The surface that the binder covers is mostly helical, with exposed hydrophobic side chains, patches of both charges and a short lysine-rich loop. It belongs to a lysozyme inhibitor LprI N-terminal domain-containing protein from Sphingomonadales, and the sequence used may be a single domain of that protein. The binder is a 63-residue minibinder that meets it with two helices and an N-terminal loop. All structures and binding outcomes here are computed predictions, with no experiment behind them.

Target sequence: MSHTRILPAALLLGLGVCYTASAASEAPQAKVSPSFNCAKARAGSIDKVICASPELSQLDRDMDEDYMRAMAETPRAMWPDILAEQREFIRSRNKCMGIKKQRHHCIAFAYESRIQRLADWIDGSWQE

Starting binder sequence: NKKNRSLAFRLFLGYMFVYERTIKEFRAEAAARGGGPEAEEEEDELADSMDEEFMKSFKKILA

The predicted pose of the binder on its target:
């Protein structure tokens, strides 16, 4: 009986939005795609692990944005050094796939440590 | 602390290098003994132990 008559669009939309949001729609607002195409991620690859995790996807997006900013804020003569560090990061991050129980945590820390280092490139701290 | 940011990144790179070497050596030794589920369990325990110690150090640097 009666609650269904809480037709006031605001309240029903509030409840309907709550039900809709609580059931289906809340996840899309929190989710950010990583910097690469998830449709191409192979099963068993680190890309698939990242794509399946909203946290890792966000970290990858953040890191990529900082990487582009580091290039933009740093003289071109230093770009080979930033590139070499990026390759070392990718190689080391990929080694996390050899870990079973703490794999997600390993990948997250790889990204966090890289983001911290990219801040040095962005704010000029690389010059000491 | 800006030096801590560079240090944290370098420590992660070094840790993964040592980790990979350590696991590779363990797997070679385990294969010489025939491998199997016990060797896989020992590897998981080794990996968890190394990760736990690294995480303590890493969190201190990034905190």
């Amino acid at each position: 009986m009666s609650h269904t008559r809480i037709l006031p669009a605001a309240l029903l939309l509030g409840l309907g939005v709550c039900y809709t949001a609580s059931a289906a729609s809340e996840a899309p607002q929190a989710k950010v795609s990583p910097s690469f195409n998830c449709a191409k991620a192979r099963a068993g690859s680190i890309d698939k692990v990242i794509c399946a995790s909203p946290e890792l996807s966000q970290l990858d997006r953040d890191m990529d944005e900082d990487y582009m900013r580091a290039m933009a804020e740093t003289p071109r003569a230093m770009w080979p050094d930033i590139l070499a560090e990026q390759r070392e990061f990718i190689r080391s991050r990929n080694k996390c796939m050899g870990i079973k129980k703490q794999r997600h945590h390993c990948i997250a820390f790889a990204y966090e440590s890289r983001i911290q280092r990219l801040a040095d490139w962005i704010d000029g701290s690389w010059q000491e | 602390n800006k030096k801590n940011r560079s240090l944290a990144f370098r420590l992660f790179l070094g840790y993964m290098f040592v980790y990979e070497r350590t696991i590779k050596e363990f797997r070679a030794e385990a294969a010489a003994r025939g491998g199997g589920p016990e060797a896989e369990e020992e590897e998981d325990e080794l990996a968890d132990s190394m990760d736990e110690e690294f995480m303590k150090s890493f969190k201190k640097i990034l905190a």

Each variant makes one replacement in the best design so far, initially the starting binder, and positions always refer to the binder.

The first replacement is F to R at position 12, in the first helix, where the phenylalanine rests against target S92 and A110. With this change, predicted binding goes down sharply, and no reliable bound arrangement emerges. A charged, flexible arginine is probably a poor substitute for a ring lying over small side chains.

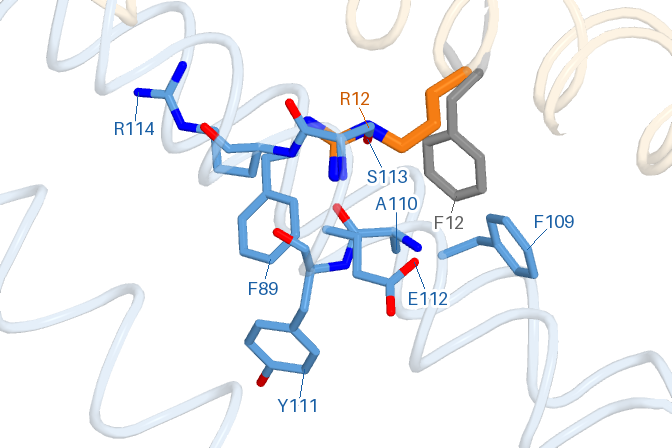
F to R at position 12, overlaid on the earlier pose, with the old side chain in gray, the new one in orange and target residues, including F109, A110 and S113, in blue. In every panel, a dashed line is a polar contact in that particular model; the discussion ignores those that don't recur across predictions.

L to R at position 13 replaces a leucine that touches target E88. Predicted binding is weakened relative to the best design so far, and the variant cannot be placed with confidence. Arginine might in principle pair with the glutamate, but a nearby opposite charge apparently does not make up for the leucine's packing.

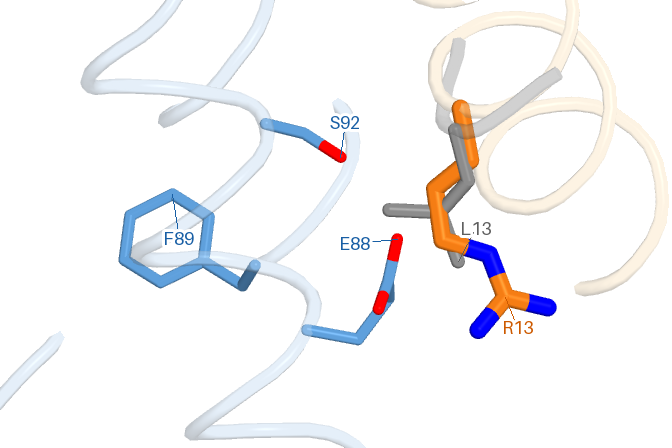
L to R at position 13, with target E88, F89 and S92.

F to S at position 9 exchanges a ring that lies among target F89, S113, R114 and R117. If serine is introduced, binding is expected to weaken greatly. The modelled complex is uncertain, though so short a side chain plausibly leaves this site unfilled.

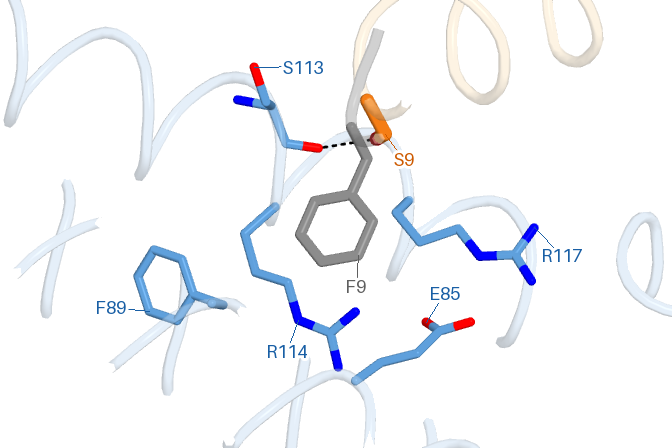
F to S at position 9, with target F89, S113, R114 and R117.

In the second helix, D to Y at position 44 replaces an aspartate that forms a salt bridge with K100 in the target's loop. The variant is predicted to underperform the best design so far by a wide margin. It has no dependable pose, but the loss of the charge pair is a likely cause.

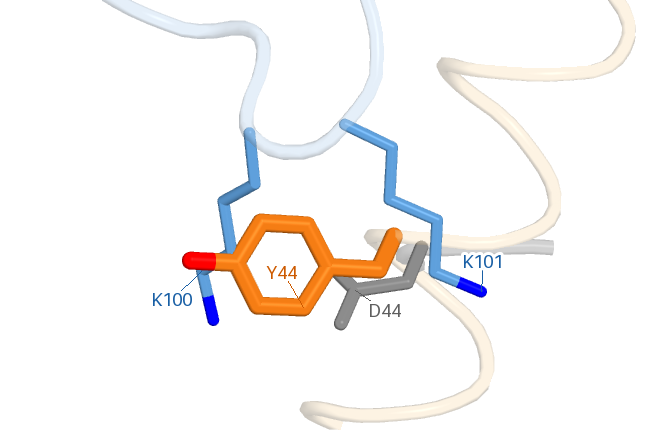
D to Y at position 44, overlaid on the earlier pose, with target K100 and K101.

M to R at position 16 concerns a methionine nestled among target S92, K95, C96 and C106. The replacement makes the design bind much worse in the prediction, leaving its placement unresolved. Arginine would bring a bulky positive group toward two cysteines and a lysine, which probably suits neither the space nor its chemistry.

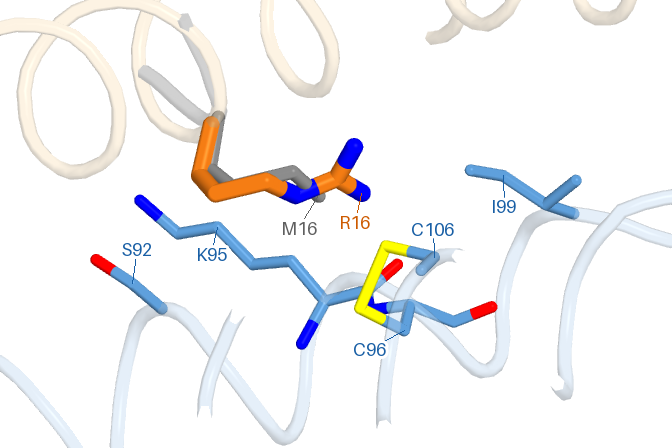
M to R at position 16, overlaid on the earlier pose, with target S92, K95, C96 and C106.

M to L at position 16 offers the same target residues a different hydrophobic side chain. Introducing leucine is predicted to lower binding steeply, again without a trustworthy complex. Hydrophobicity alone thus seems insufficient, and the site may need the slender, unbranched reach of methionine.

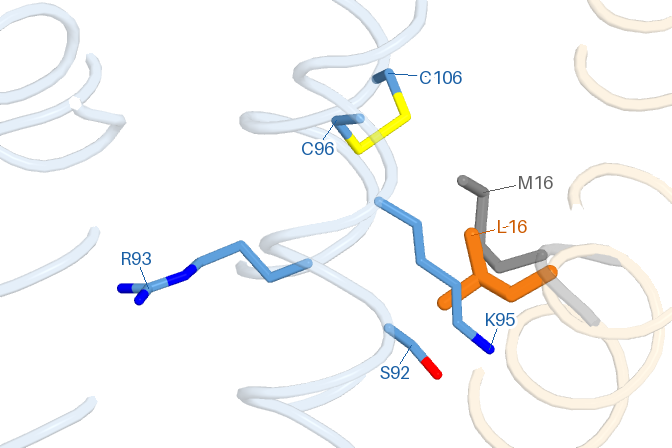
M to L at position 16, overlaid on the earlier pose, with target S92, K95, C96 and C106.

F to I at position 9 puts an aliphatic side chain in place of the ring beside target F89 and R117. Predicted binding falls a long way, and the new contacts cannot be read reliably. Isoleucine branches close to the backbone and may be the wrong shape to extend into this site.

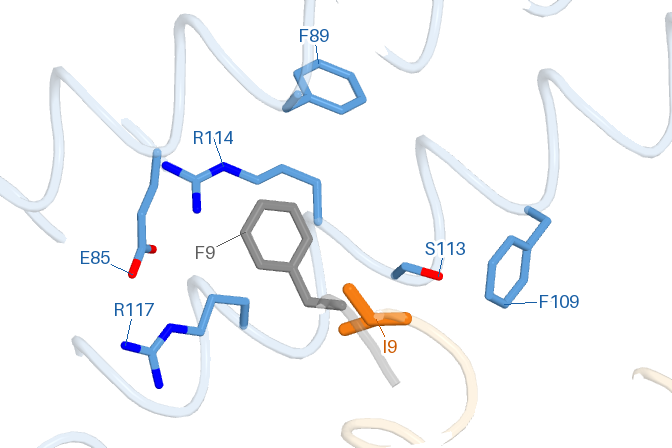
F to I at position 9, with target F89, S113, R114 and R117.

F to K at position 9 trades that same ring for a long, positively charged chain. The computed binding is much weaker than that of the best design so far, with no well-defined pose. Repulsion from target R114 and R117 is a reasonable explanation.

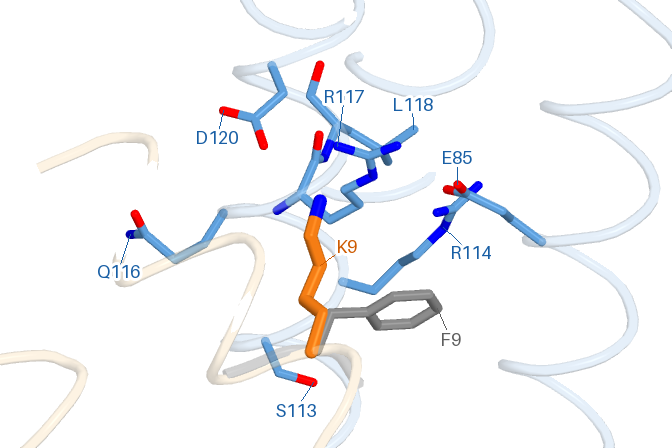
F to K at position 9, overlaid on the earlier pose, with target S113, R114 and R117.

D to E at position 48 lengthens an acidic side chain that forms a salt bridge with target K101. If glutamate is introduced, binding is expected to weaken, and the binder's placement becomes doubtful. Because the charge is conserved, the position of the carboxylate against the loop probably matters.

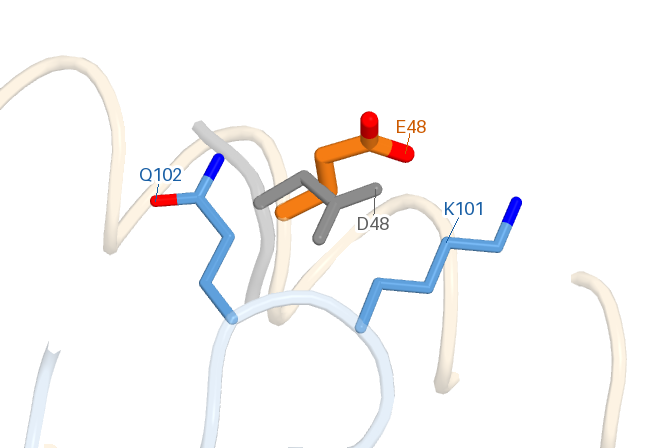
D to E at position 48, with target K101 and Q102.

M to E at position 16 places an acid where methionine meets target S92, K95 and the two cysteines. This variant underperforms the best design so far in predicted binding, though less severely than the arginine and leucine variants. No reliable structure shows why, but unbranched glutamate might gain some attraction to K95 while losing nonpolar packing.

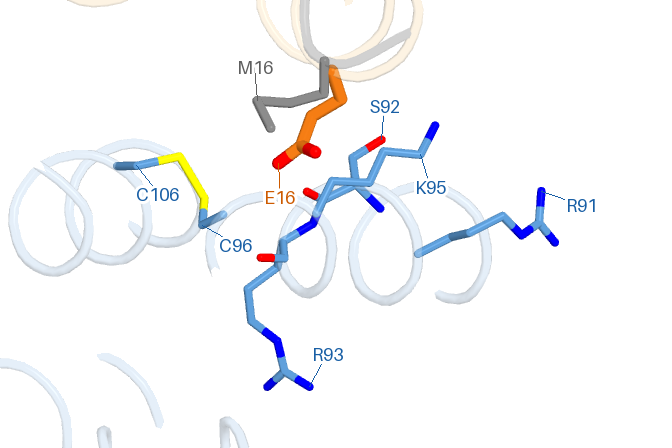
M to E at position 16, overlaid on the earlier pose, with target S92, K95, C96 and C106.

R to H at position 5 alters the binder's N-terminal loop, where arginine lies along target Q116, A119 and D120 and forms salt bridges with D120 and D123. Histidine makes the modelled binding worse and leaves the pose unsettled. Shorter and mostly neutral, it is unlikely to engage both aspartates.

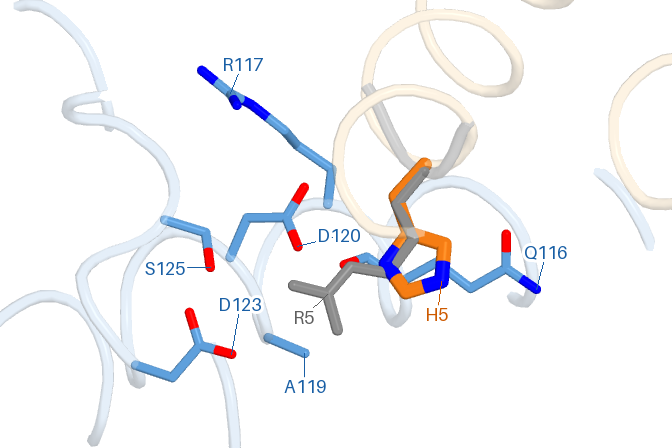
R to H at position 5, with target Q116, A119, D120 and D123.

F to V at position 58 shrinks a side chain of the second helix that contacts target F109 and S113. Introducing valine is predicted to raise binding substantially, and this variant becomes the best design so far. Valine still touches F109 but no longer reaches S113. That alone does not explain the gain, although a smaller residue may let the helices settle more comfortably on the target.

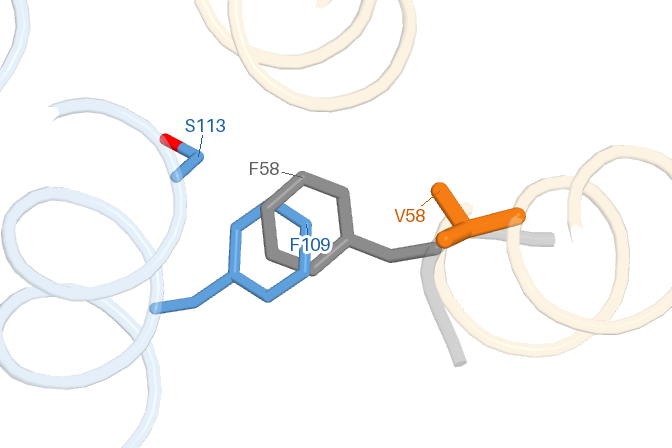
F to V at position 58, with target F109 and S113.

With V58 in place, F to W at position 9 enlarges the ring that meets target F89, S113, R114 and R117. Predicted binding goes down markedly. Tryptophan touches the same residues, but binder F12 loses its contact with target R93, suggesting that the extra bulk disturbs neighbouring packing.

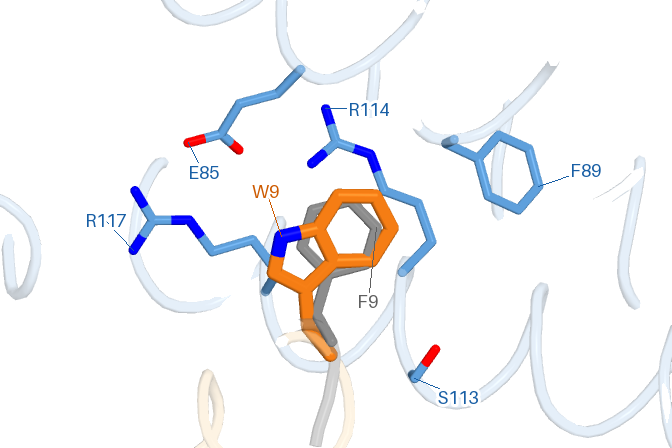
F to W at position 9, with target F89, S113, R114 and R117.

Y to F at position 15 removes the hydroxyl from a residue of the first helix that only grazes target I99. Predicted binding is improved relative to the best design so far, and F15 is carried forward with V58. The new ring makes no persistent target contact, while binder M16 loses its contact with target C106 and binder D51 its contact with target Q102. These changes do not account for the improvement.

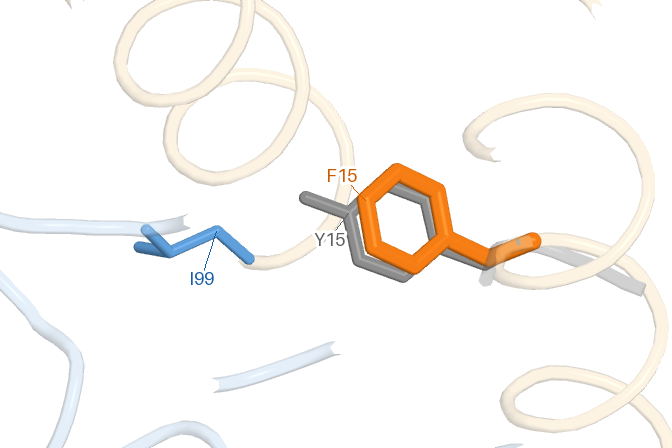
Y to F at position 15, with target I99.

E to Q at position 20 neutralizes a glutamate that lies against target K95 and forms a salt bridge with it. If the amide is introduced, binding is expected to weaken greatly. Glutamine keeps the packing without the salt bridge, which points to the charge as the important feature. The interface also shifts elsewhere: binder M16 and D51 regain target C106 and Q102, respectively, while binder R5 loses packing against target A119 and D120, and binder A8 against target S113.

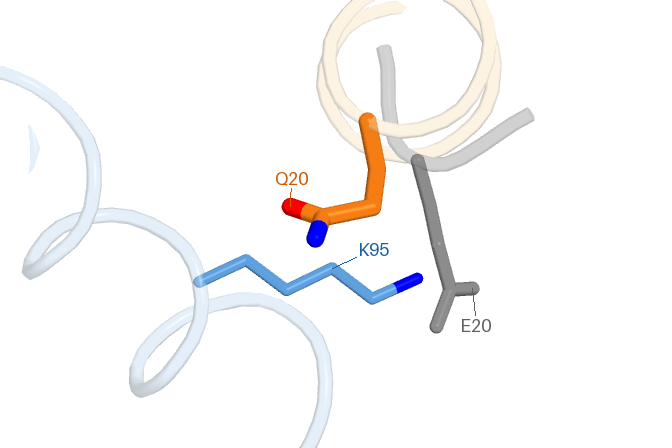
E to Q at position 20, with target K95.

S to L at position 6 replaces a serine at the start of the first helix that hydrogen-bonds to target R117 and D120. In the prediction, the variant falls far short of the best design so far and finds no convincing pose. The leucine side chain cannot make those bonds and may also crowd this polar spot.

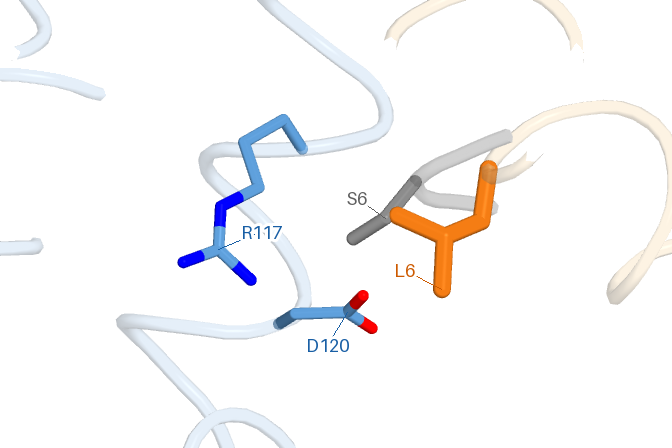
S to L at position 6, overlaid on the earlier pose, with target R117 and D120.

M to L at position 55 changes a residue of the second helix that, in the current design, leans on target H105. The replacement makes predicted binding worse. Leucine contacts target F109 instead, and binder M16 regains target C106, but these contacts seemingly do not compensate for methionine's reach to H105.

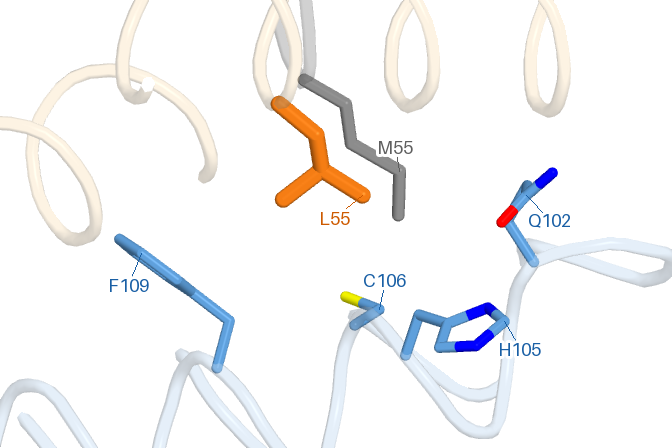
M to L at position 55, with target H105, C106 and F109.

D to F at position 51 puts an aromatic ring where an aspartate touches target I99. Introducing it is predicted to raise binding, and F51 joins F15 and V58 in the best design so far. The ring lies against target I99, Q102, H105 and C106, probably covering a partly nonpolar patch that aspartate leaves open. Nearby, binder D48 gives up packing against target K100 and gains hydrogen bonds with target Q102, which may also contribute.

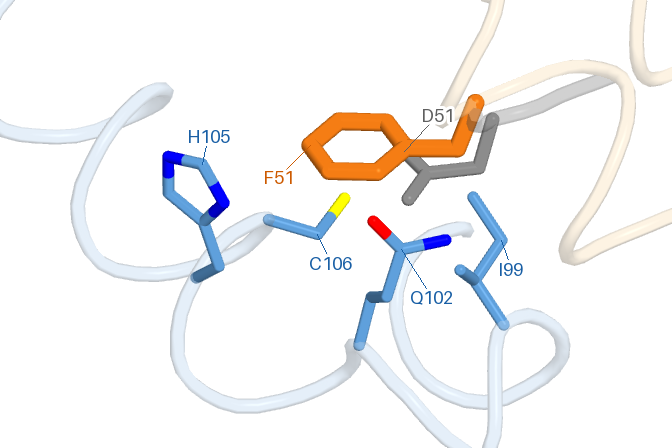
D to F at position 51, with target I99, Q102, H105 and C106.

F to Q at position 9 substitutes a neutral amide for the ring among target F89, S113, R114 and R117. Predicted binding stays about where it is, and the best design so far keeps its phenylalanine. Glutamine loses F89 but retains the other contacts and hydrogen-bonds to R114. Elsewhere, binder R5 gains a backbone hydrogen bond with target R117 and binder F12 reaches target C106, while binder S6 loses its bonds to target R117 and D120. Gains and losses plausibly balance, so a ring is not essential here, at least in this improved background.

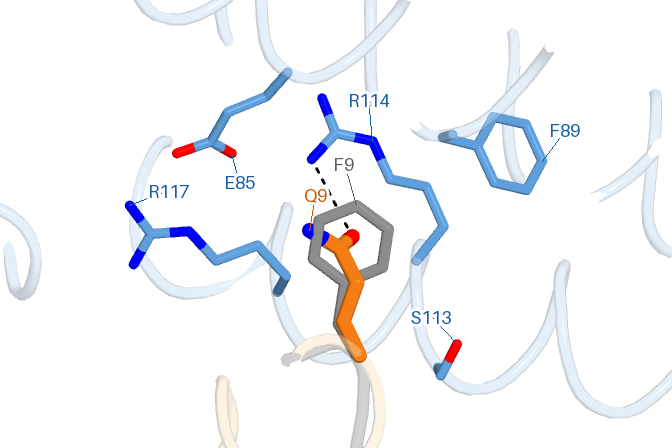
F to Q at position 9, with target F89, S113, R114 and R117.

The best design overall combines Y to F at position 15, D to F at position 51 and F to V at position 58. It is predicted to bind far better than the starting binder, and its interface is modelled with confidence.

Final binder sequence: NKKNRSLAFRLFLGFMFVYERTIKEFRAEAAARGGGPEAEEEEDELADSMFEEFMKSVKKILA

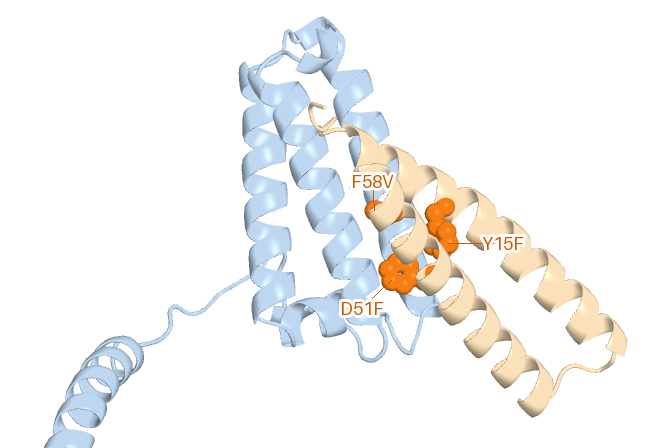
The final complex, with the target in pale blue, the binder in pale orange and the side chains that differ from the start as orange spheres.

Against this target, the predictions favor a closely fitted nonpolar face on the binder's first helix: phenylalanine at position 12 over target S92 and A110, leucine at 13 beside target E88, and methionine at 16 against target K95 and C96. Arginine is disfavored at all three, as are leucine and glutamate at 16. Position 9 appears to need a neutral side chain of suitable reach, with phenylalanine and glutamine performing alike. Serine, isoleucine, lysine and tryptophan fare poorly there, although they are assessed in earlier backgrounds than glutamine.

Around that face, the predictions favor keeping specific polar partners: binder R5 for target D120 and D123, binder S6 for target R117 and D120, binder E20 for target K95, and binder D44 and D48 for the target loop from K100 to Q102. Even conservative changes of charge or length can be costly. On the second helix they favor phenylalanine at 51, methionine over leucine at 55, and compact valine over phenylalanine at 58, together covering the target from I99 to F109. Phenylalanine is also preferred to tyrosine at position 15, for reasons the modelled contacts leave open.